# Antibody substitutions against a Treponema beta-hydroxyacyl-ACP dehydratase

The target is beta-hydroxyacyl-ACP dehydratase from Treponema: MIIEHDELSTLVPHSGKMFIIDRISDADAKAWKIESQTKITRDFMFYDEKLDAAPNYACFEIIAQTISALTGLYARENGLPPNMGFILSVSNLHFEFDSIKEGQIVTAQAQREAAVDNVYSFTAELFLDGKPAGSGNLTVMEASE

The starting design is an antibody Fv: VH: QVQLQESGPGLVKPSETLSLTCTVSGFDFSFSIIHWVRQAPGKGLEWLGVISGDGNTTYNTPFTSRLTISVDTSKNQFSLKLSSVTAADTAVYYCARTGKSRSFHWGQGTLVTVSS VL: EIVLTQSPDFQSVTPKEKVTITCRASQSVSKYLHWYQQKPDQSPKLLIKHNSTLESGIPSRFSGSGSGTDFTLTINSLEAEDAATYYCQQLYGYPFTFGQGTKLEIK

In silico complex, binder last:
Amino acid sequence: MIIEHDELSTLVPHSGKMFIIDRISDADAKAWKIESQTKITRDFMFYDEKLDAAPNYACFEIIAQTISALTGLYARENGLPPNMGFILSVSNLHFEFDSIKEGQIVTAQAQREAAVDNVYSFTAELFLDGKPAGSGNLTVMEASE
Amino acid sequence: QVQLQESGPGLVKPSETLSLTCTVSGFDFSFSIIHWVRQAPGKGLEWLGVISGDGNTTYNTPFTSRLTISVDTSKNQFSLKLSSVTAADTAVYYCARTGKSRSFHWGQGTLVTVSS
Amino acid sequence: EIVLTQSPDFQSVTPKEKVTITCRASQSVSKYLHWYQQKPDQSPKLLIKHNSTLESGIPSRFSGSGSGTDFTLTINSLEAEDAATYYCQQLYGYPFTFGQGTKLEIK
Repeated sequence: MIIEHDELSTLVPHSGKMFIIDRISDADAKAWKIESQTKITRDFMFYDEKLDAAPNYACFEIIAQTISALTGLYARENGLPPNMGFILSVSNLHFEFDSIKEGQIVTAQAQREAAVDNVYSFTAELFLDGKPAGSGNLTVMEASE
Repeated sequence: QVQLQESGPGLVKPSETLSLTCTVSGFDFSFSIIHWVRQAPGKGLEWLGVISGDGNTTYNTPFTSRLTISVDTSKNQFSLKLSSVTAADTAVYYCARTGKSRSFHWGQGTLVTVSS
Repeated sequence: EIVLTQSPDFQSVTPKEKVTITCRASQSVSKYLHWYQQKPDQSPKLLIKHNSTLESGIPSRFSGSGSGTDFTLTINSLEAEDAATYYCQQLYGYPFTFGQGTKLEIK
């Protein structure tokens, strides 16, 4: 399933943040799997003119928004009310690069590994121009009523 | 669906330059990651290099002096040029695209024979 | 570069038997290994991606296992259409590399 930027922005709760991922290139809400793509341009929110690149920590936001899109897609597909999520922890997050140059494509994959009550664990994997370039684990809590 | 179609000359003389194109149809060209792979008759698969839609390339080391992989966004085409060819460059040449969920989609391949 | 060594190079197999093909990497490639089937005059066909994930449309008799340096493709109850050459490919780092191939024939 492919979701372009215009539709994608309707899946993520609006909190005043700029949405930075360009598209969803694959998703399966029933299996809790998603893949996003982001091309780094000079207009990218985290692009640093002094580095002439985006710093690697921009990929944390890419991962966070990719997970948010997956939860939004799941809610829409299942007729569930919208619900906010919070990142409780991040572990083993690492990147094989310091920066991402203009024109490079960041691919982020996220998959839910476990759910206990309103707490969910995810694995995330990053690919830079088609090769593995990082990974991490994220724990997300769904907001209580 | 994304379709990949290689085209090329079929026959190239030794010492000349082999030129191939890979036409990509279907979804967004600018997010494409295209690999070139070849297979000599009766032999295994050999990765040549990769290019993104913006023209970022990585080449396999033995080919860095002879190989150019490029993109023409106005024609939705990726190209491969291999200079100073010998009989050892006779192969079926494939383009392949990194697909969704890290799948790998191959073109049908085009045979290039290097012969006098 | 990362060298992939497959075993065996060739195997003649009776239908409905279990077939095992191995791929050993010269260094760890984590889970980033694909398995392909190639029939004569055809492009490679992806069977298994990232060690163990079955590609859409591939029969469940195909499975992959392993990690790091040692990987196995299993065909559970071989069918006549499975006669082909099989390749592993590492996608851990550039240059991407392939195993030398394993040819399966049906007795």

The site consists mostly of beta strands, with a few loops. It mixes charged target residues, including R23, D26, E35, K39, E125 and D129, with a nonpolar patch at F127 and P132. At the start, the VH loops reach from target R23 and K39 across to D26 and G130, while VL covers the region around E125, F127 and K131. Numbering is sequential along each chain and follows no antibody scheme.

All structures and outcomes here are computed predictions that have not been checked by experiment. Each trial alters the working design, meaning the best one so far, and is compared with it.

1. Q: VH S30, in CDR-H1, hydrogen-bonds to target K39 through its side chain and backbone. What does VH S30D do? A: It is predicted to be beneficial and enters the working design. The aspartate only grazes target K39 and I105, and VH D54 loses its salt bridge to K39, so the contacts do not explain the gain. A negative charge near the lysine may help even without close contact.

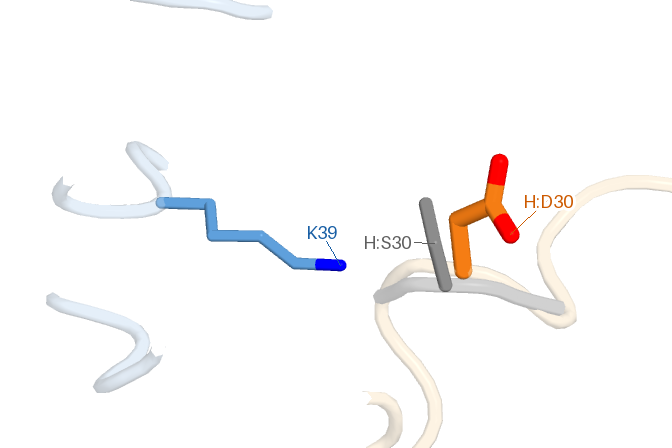
VH S30D beside target K39, with the old side chain in gray, the new one in orange and target residues in blue. These views use one predicted model apiece and draw its polar contacts as dashes; the text counts only contacts that most of the models share.

2. Q: VH R102, in CDR-H3, lies against target Q109 and F127 and hydrogen-bonds to the backbone of G130. How does VH R102K compare? A: It ranks far worse and is dropped. The model cannot place this variant reliably. Lysine keeps the charge but lacks arginine's flat guanidinium group, which suggests that positive charge alone is not what makes this position fit.

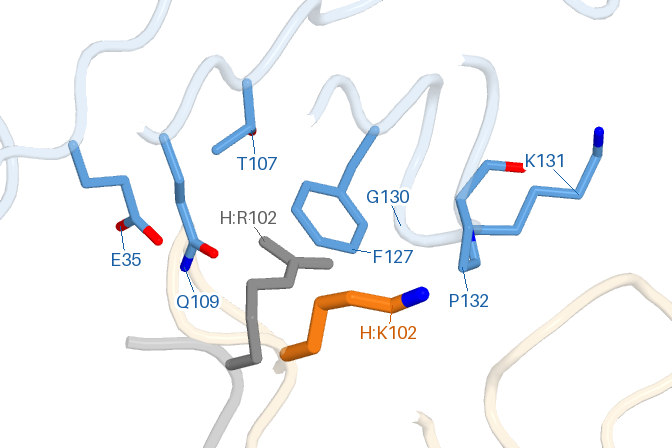
VH R102K, superimposed on the earlier design's pose, with target residues including Q109, F127 and G130.

3. Q: VH D30 makes light contact with target K39 and I105. What happens with the longer, uncharged side chain of VH D30Q? A: Predicted binding is much weaker, so aspartate stays. There is no dependable structure to inspect, but the lost charge, the extra length or both may suit the space beside K39 poorly.

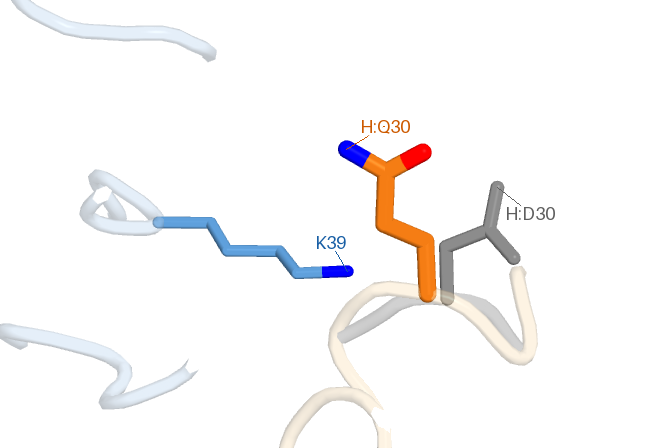
VH D30Q next to target K39.

4. Q: VH I33, in CDR-H1, rests on the target loop at D129 and G130. How does VH I33Y fare? A: The substitution is predicted to be strongly deleterious and is not kept. The modelled complex is uncertain. One possibility is that tyrosine's large ring cannot fit where isoleucine meets the loop.

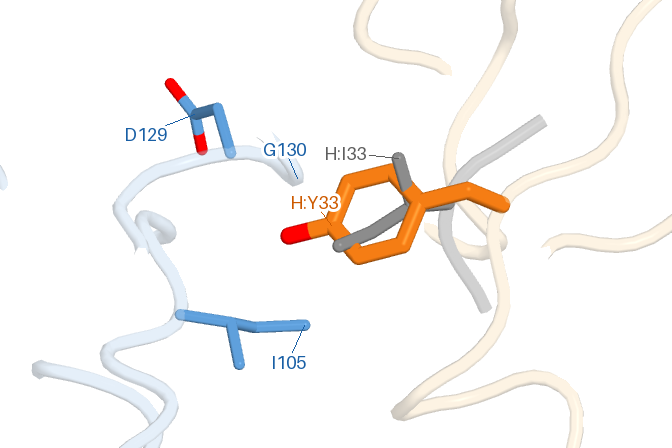
VH I33Y with target I105, D129 and G130.

5. Q: VL L91, in CDR-L3, just reaches target P132. What comes of VL L91W? A: This variant ranks far worse, and leucine remains. No trustworthy binding pose emerges. Aromatic rings often stack well on proline, but tryptophan may need more room than this part of the interface offers.

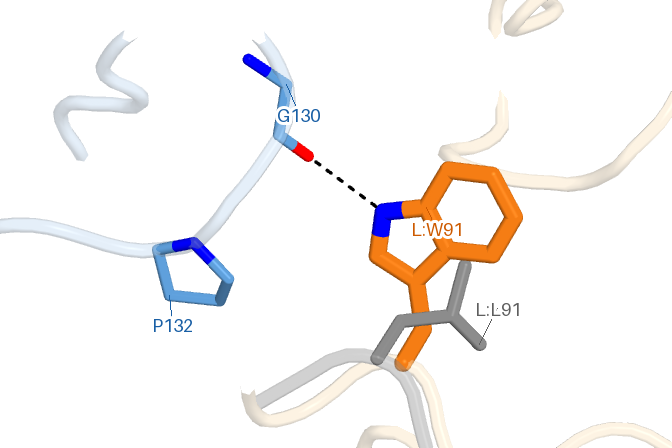
VL L91W near target G130 and P132.

6. Q: VH S101, in CDR-H3, hydrogen-bonds to target D26 and, through its own backbone, to E35. What is the effect of VH S101T? A: Predicted binding is far weaker, and the working design keeps serine. The variant's contacts cannot be read with confidence. Threonine retains the hydroxyl, so its added methyl group may crowd the site or turn that hydroxyl away from D26.

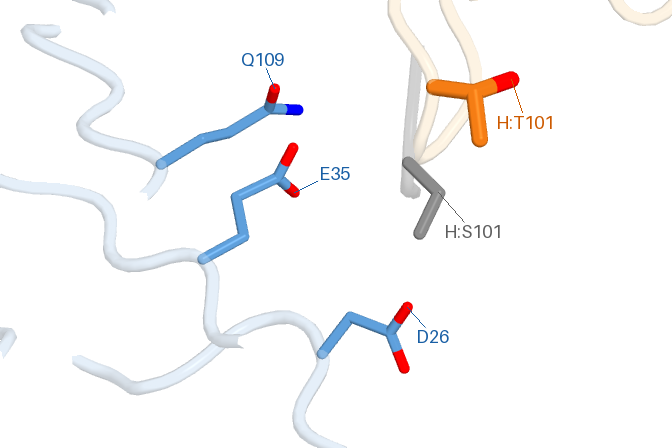
VH S101T with target D26, E35 and Q109.

7. Q: VH D54, in CDR-H2, sits against target G103, while VL F96, in CDR-L3, brushes G130 and K131. How does VH D54N + VL F96L rank? A: Far worse, and neither substitution is carried forward. VH N54 stays against G103 and adds a hydrogen bond to its backbone, while VL L96 has no consistent contact with the target. Removing a charge near target K39 or shrinking the aromatic side chain could be responsible, but the trial cannot separate them.

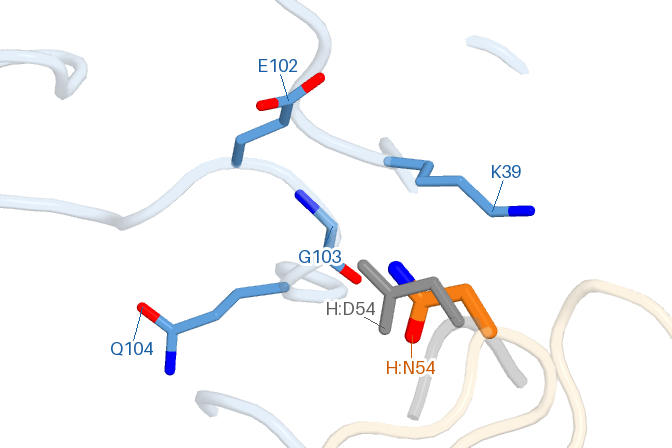
VH D54N with target K39, E102, G103 and Q104.

8. Q: In the working design, VH D28 of CDR-H1 forms a salt bridge with target R23. What does lengthening it with VH D28E do? A: The change is predicted to be neutral, so aspartate is retained. Glutamate makes the same salt bridge, probably because the flexible arginine can meet an acid of either length.

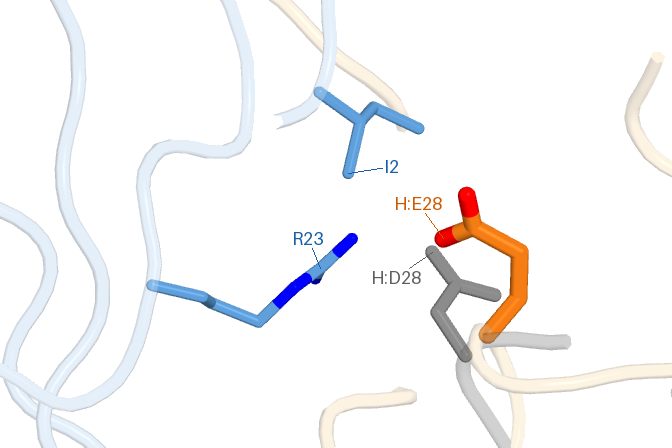
VH D28E near target I2 and R23.

9. Q: VH S52, in CDR-H2, has only glancing contact with target I105 and D129. What follows from VH S52N? A: Predicted binding is stronger, and this becomes the working design. The asparagine hydrogen-bonds to target D129 and the backbone of G103, and it lies against I105. Nearby, VH N56 also gains a hydrogen bond to the G103 backbone. The amide reaches farther than serine's hydroxyl and can both donate and accept hydrogen bonds, which likely lets it bridge these target loops.

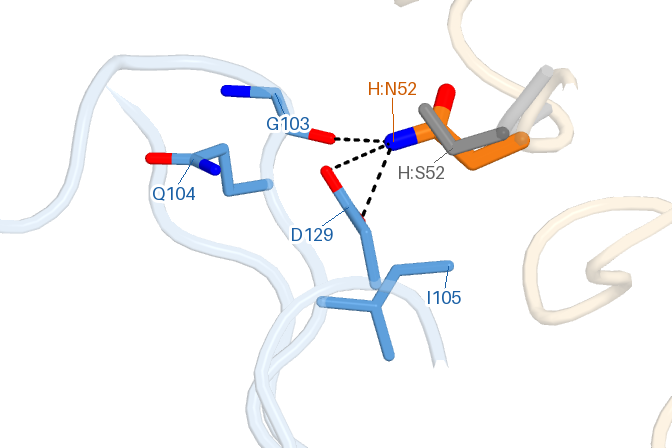
VH S52N among target G103, Q104, I105 and D129.

10. Q: VH S32, in CDR-H1, skims target I105, and VH T98, in CDR-H3, has no regular partner on the target. What does VH S32A+T98E do? A: The pair ranks better, and both substitutions join the working design. VH A32 still skims I105, while VH E98 now reaches target G130. VH R102 trades its contact with Q109 for one with P132, VH I33 leaves G130, and VH N52 eases off I105. The longer glutamate may fit better against the G130 loop, though neither substitution can be credited alone.

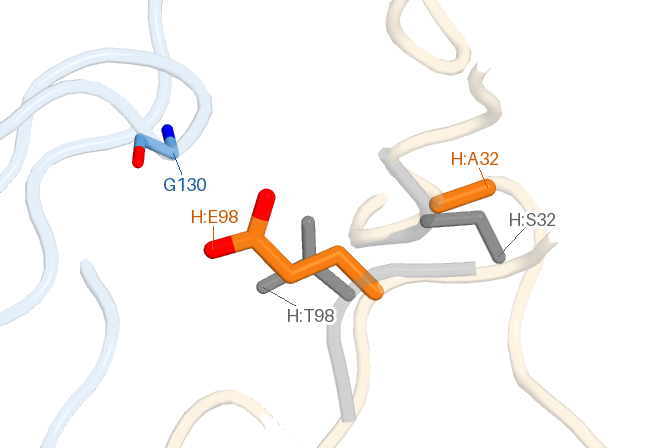
VH S32A+T98E with target G130.

11. Q: VH D30 now forms a salt bridge with target K39, and VH F31 lies across D22, R23 and Q37. How does VH D30W+F31L perform? A: It is predicted to be highly deleterious and is set aside. The model finds no convincing arrangement for the complex. Tryptophan cannot form the salt bridge, and leucine lacks phenylalanine's broad, flat face, so either could contribute.

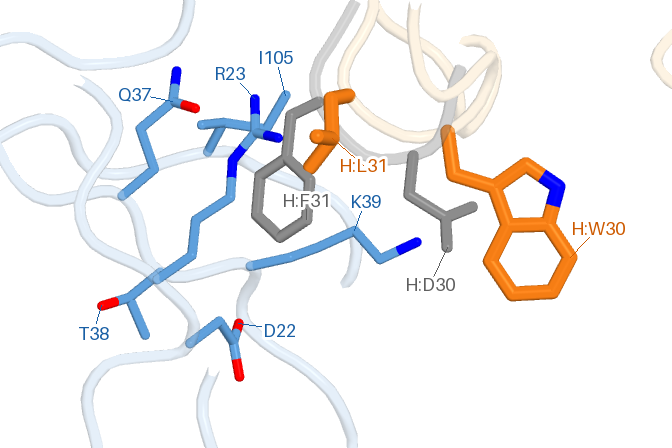
VH D30W+F31L, overlaid on the earlier design's pose, with target residues including D22, R23, Q37 and K39.

12. Q: VH I33 still rests against target D129. What happens when VH I33N puts a polar side chain there? A: The design ranks much worse, so isoleucine stays. The variant's pose is unreliable. Together with the tyrosine result, this suggests that the position favors a compact nonpolar side chain, even though its neighbor on the target is charged.

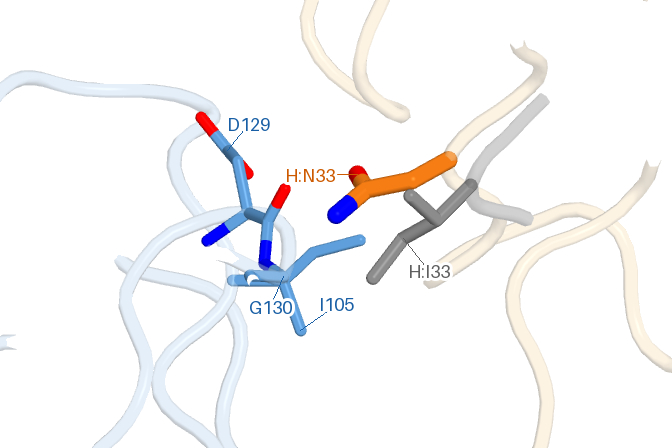
VH I33N, placed on the earlier design's pose, with target I105, D129 and G130.

13. Q: VH D30 pairs with target K39, and VH E98 contacts G130. What is the result of VH D30W+E98S? A: Predicted binding is much weaker, and both acids remain in the working design. The new contacts are too uncertain to describe. VH D30W is shared with trial 11, making it a plausible cause, but neither trial tests it alone.

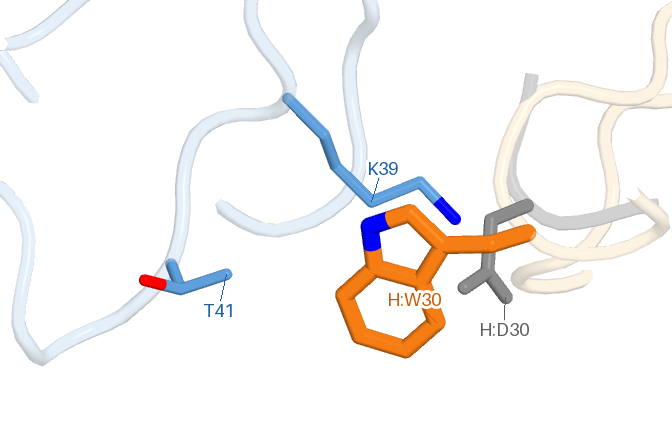
VH D30W beside target K39 and T41.

14. Q: VH R102 lies against target F127 and P132 and hydrogen-bonds to the G130 backbone. VL Y94, in CDR-L3, rests on target K131 and hydrogen-bonds to the D129 backbone. Where does VH R102D + VL Y94F rank? A: About level with the working design, which is unchanged. VH D102 hydrogen-bonds to target Q109 but sits near the similarly charged E35. VL F94 keeps the K131 contact and loses the hydrogen bond. Meanwhile, VH K100 gains a salt bridge to target D26, and VL H50 settles against F127. These gains may offset the losses, even with a charge reversed.

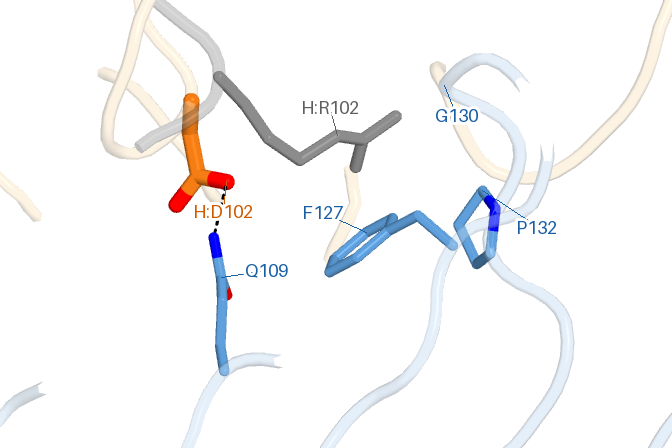
VH R102D with target Q109, F127, G130 and P132.

15. Q: In the working design, VL H50 of CDR-L2 touches target F127 only lightly. What does VL H50L bring? A: It is predicted to be strongly deleterious, and histidine is kept. Leucine makes no lasting target contact. Elsewhere, VH N56 loses its hydrogen bond to G103, and VH R102 loses contact with P132. Since the effects reach the other chain, histidine may help position the Fv as a whole.

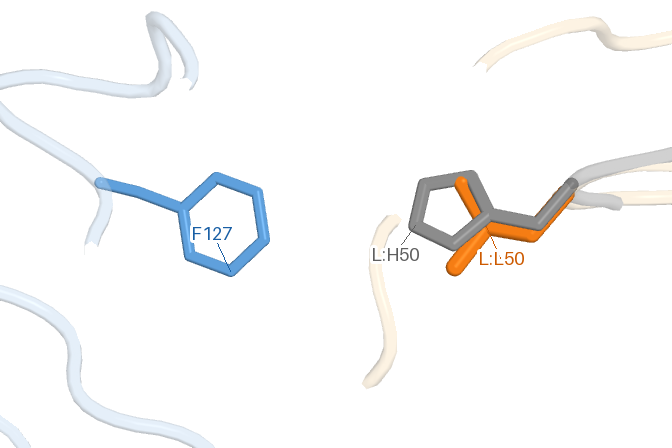
VL H50L next to target F127.

16. Q: VH F31 spreads its ring over target D22, R23 and Q37. How does VH F31P compare? A: It ranks far worse and is discarded. The model settles on no clear binding mode. Proline removes the aromatic surface and restricts the backbone, so it may cost both packing and the shape of CDR-H1.

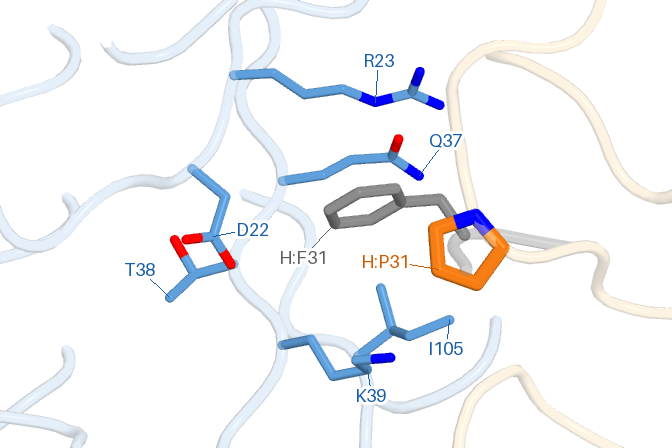
VH F31P, superimposed on the earlier design's pose, with target residues including D22, R23 and Q37.

17. Q: VH S101 hydrogen-bonds to acidic target residues, D26 by its side chain and E35 by its backbone. What does the positive charge of VH S101K do? A: Predicted binding is far weaker, so serine stays. Lysine keeps the backbone bond to E35 and lies against D26 without hydrogen-bonding to it. Other contacts appear: VH K100 forms a salt bridge with D26, VH D28 meets R23, and VH N52 returns to I105. These apparently do not compensate, and the threonine result likewise points to a need for a small, precisely placed hydroxyl.

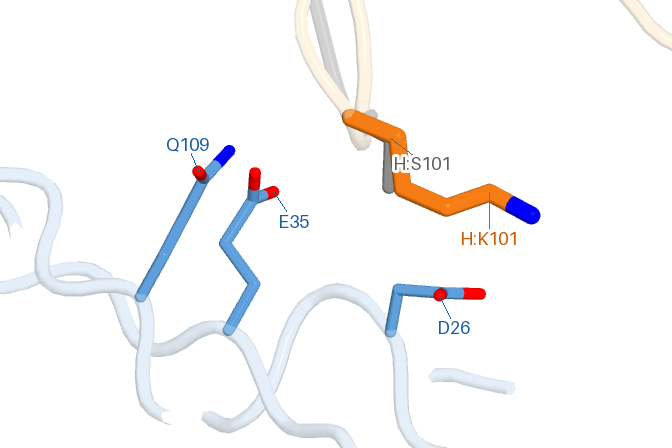
VH S101K with target D26, E35 and Q109.

The best design overall carries VH S30D+S32A+S52N+T98E. It ranks far better than the start, and its interface is predicted with confidence.

Its sequence is: VH: QVQLQESGPGLVKPSETLSLTCTVSGFDFDFAIIHWVRQAPGKGLEWLGVINGDGNTTYNTPFTSRLTISVDTSKNQFSLKLSSVTAADTAVYYCAREGKSRSFHWGQGTLVTVSS VL: EIVLTQSPDFQSVTPKEKVTITCRASQSVSKYLHWYQQKPDQSPKLLIKHNSTLESGIPSRFSGSGSGTDFTLTINSLEAEDAATYYCQQLYGYPFTFGQGTKLEIK

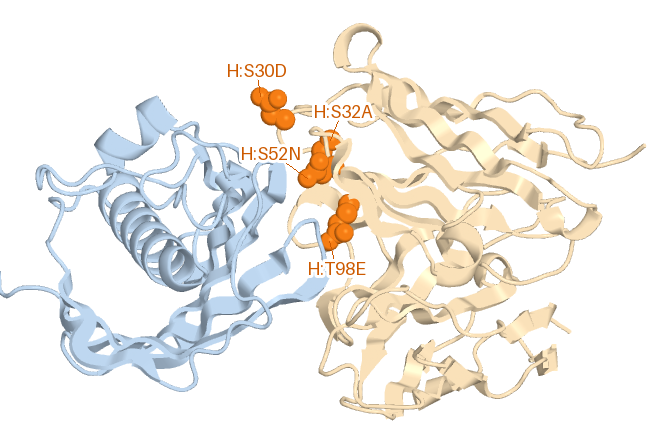
The whole final complex, with the target in pale blue, the binder in pale orange and the side chains that differ from the start as orange spheres.

For this target, the predictions favor polar side chains of suitable length alongside close packing. Near target K39, that means acids: VH D30 and D54 both form salt bridges to it in the final model. Aromatic VH F31 covers target D22, R23 and Q37, and compact, nonpolar VH I33 meets D129. An amide at VH 52 links target D129 to the G103 backbone, which VH N56 also engages. VH E98 reaches target G130 and is favored together with VH A32.

Opposite target D26 and E35, the predictions favor serine at VH 101. VH R102 and VL Y32 cover the target's F127 and P132 patch, while VL K31 and Y32 hold E125, although these two VL positions are untested. There seems to be some freedom at VH 28, which accepts either acid, and in the combination VH R102D + VL Y94F.

The predictions argue against glutamine at VH 30, proline at VH 31, tyrosine or asparagine at VH 33, and larger side chains at VH 101. They also call for care with conservative-looking changes such as VH R102K and S101T, and with residues such as VL H50 and L91, where slight contact with the target does not make a position free to change.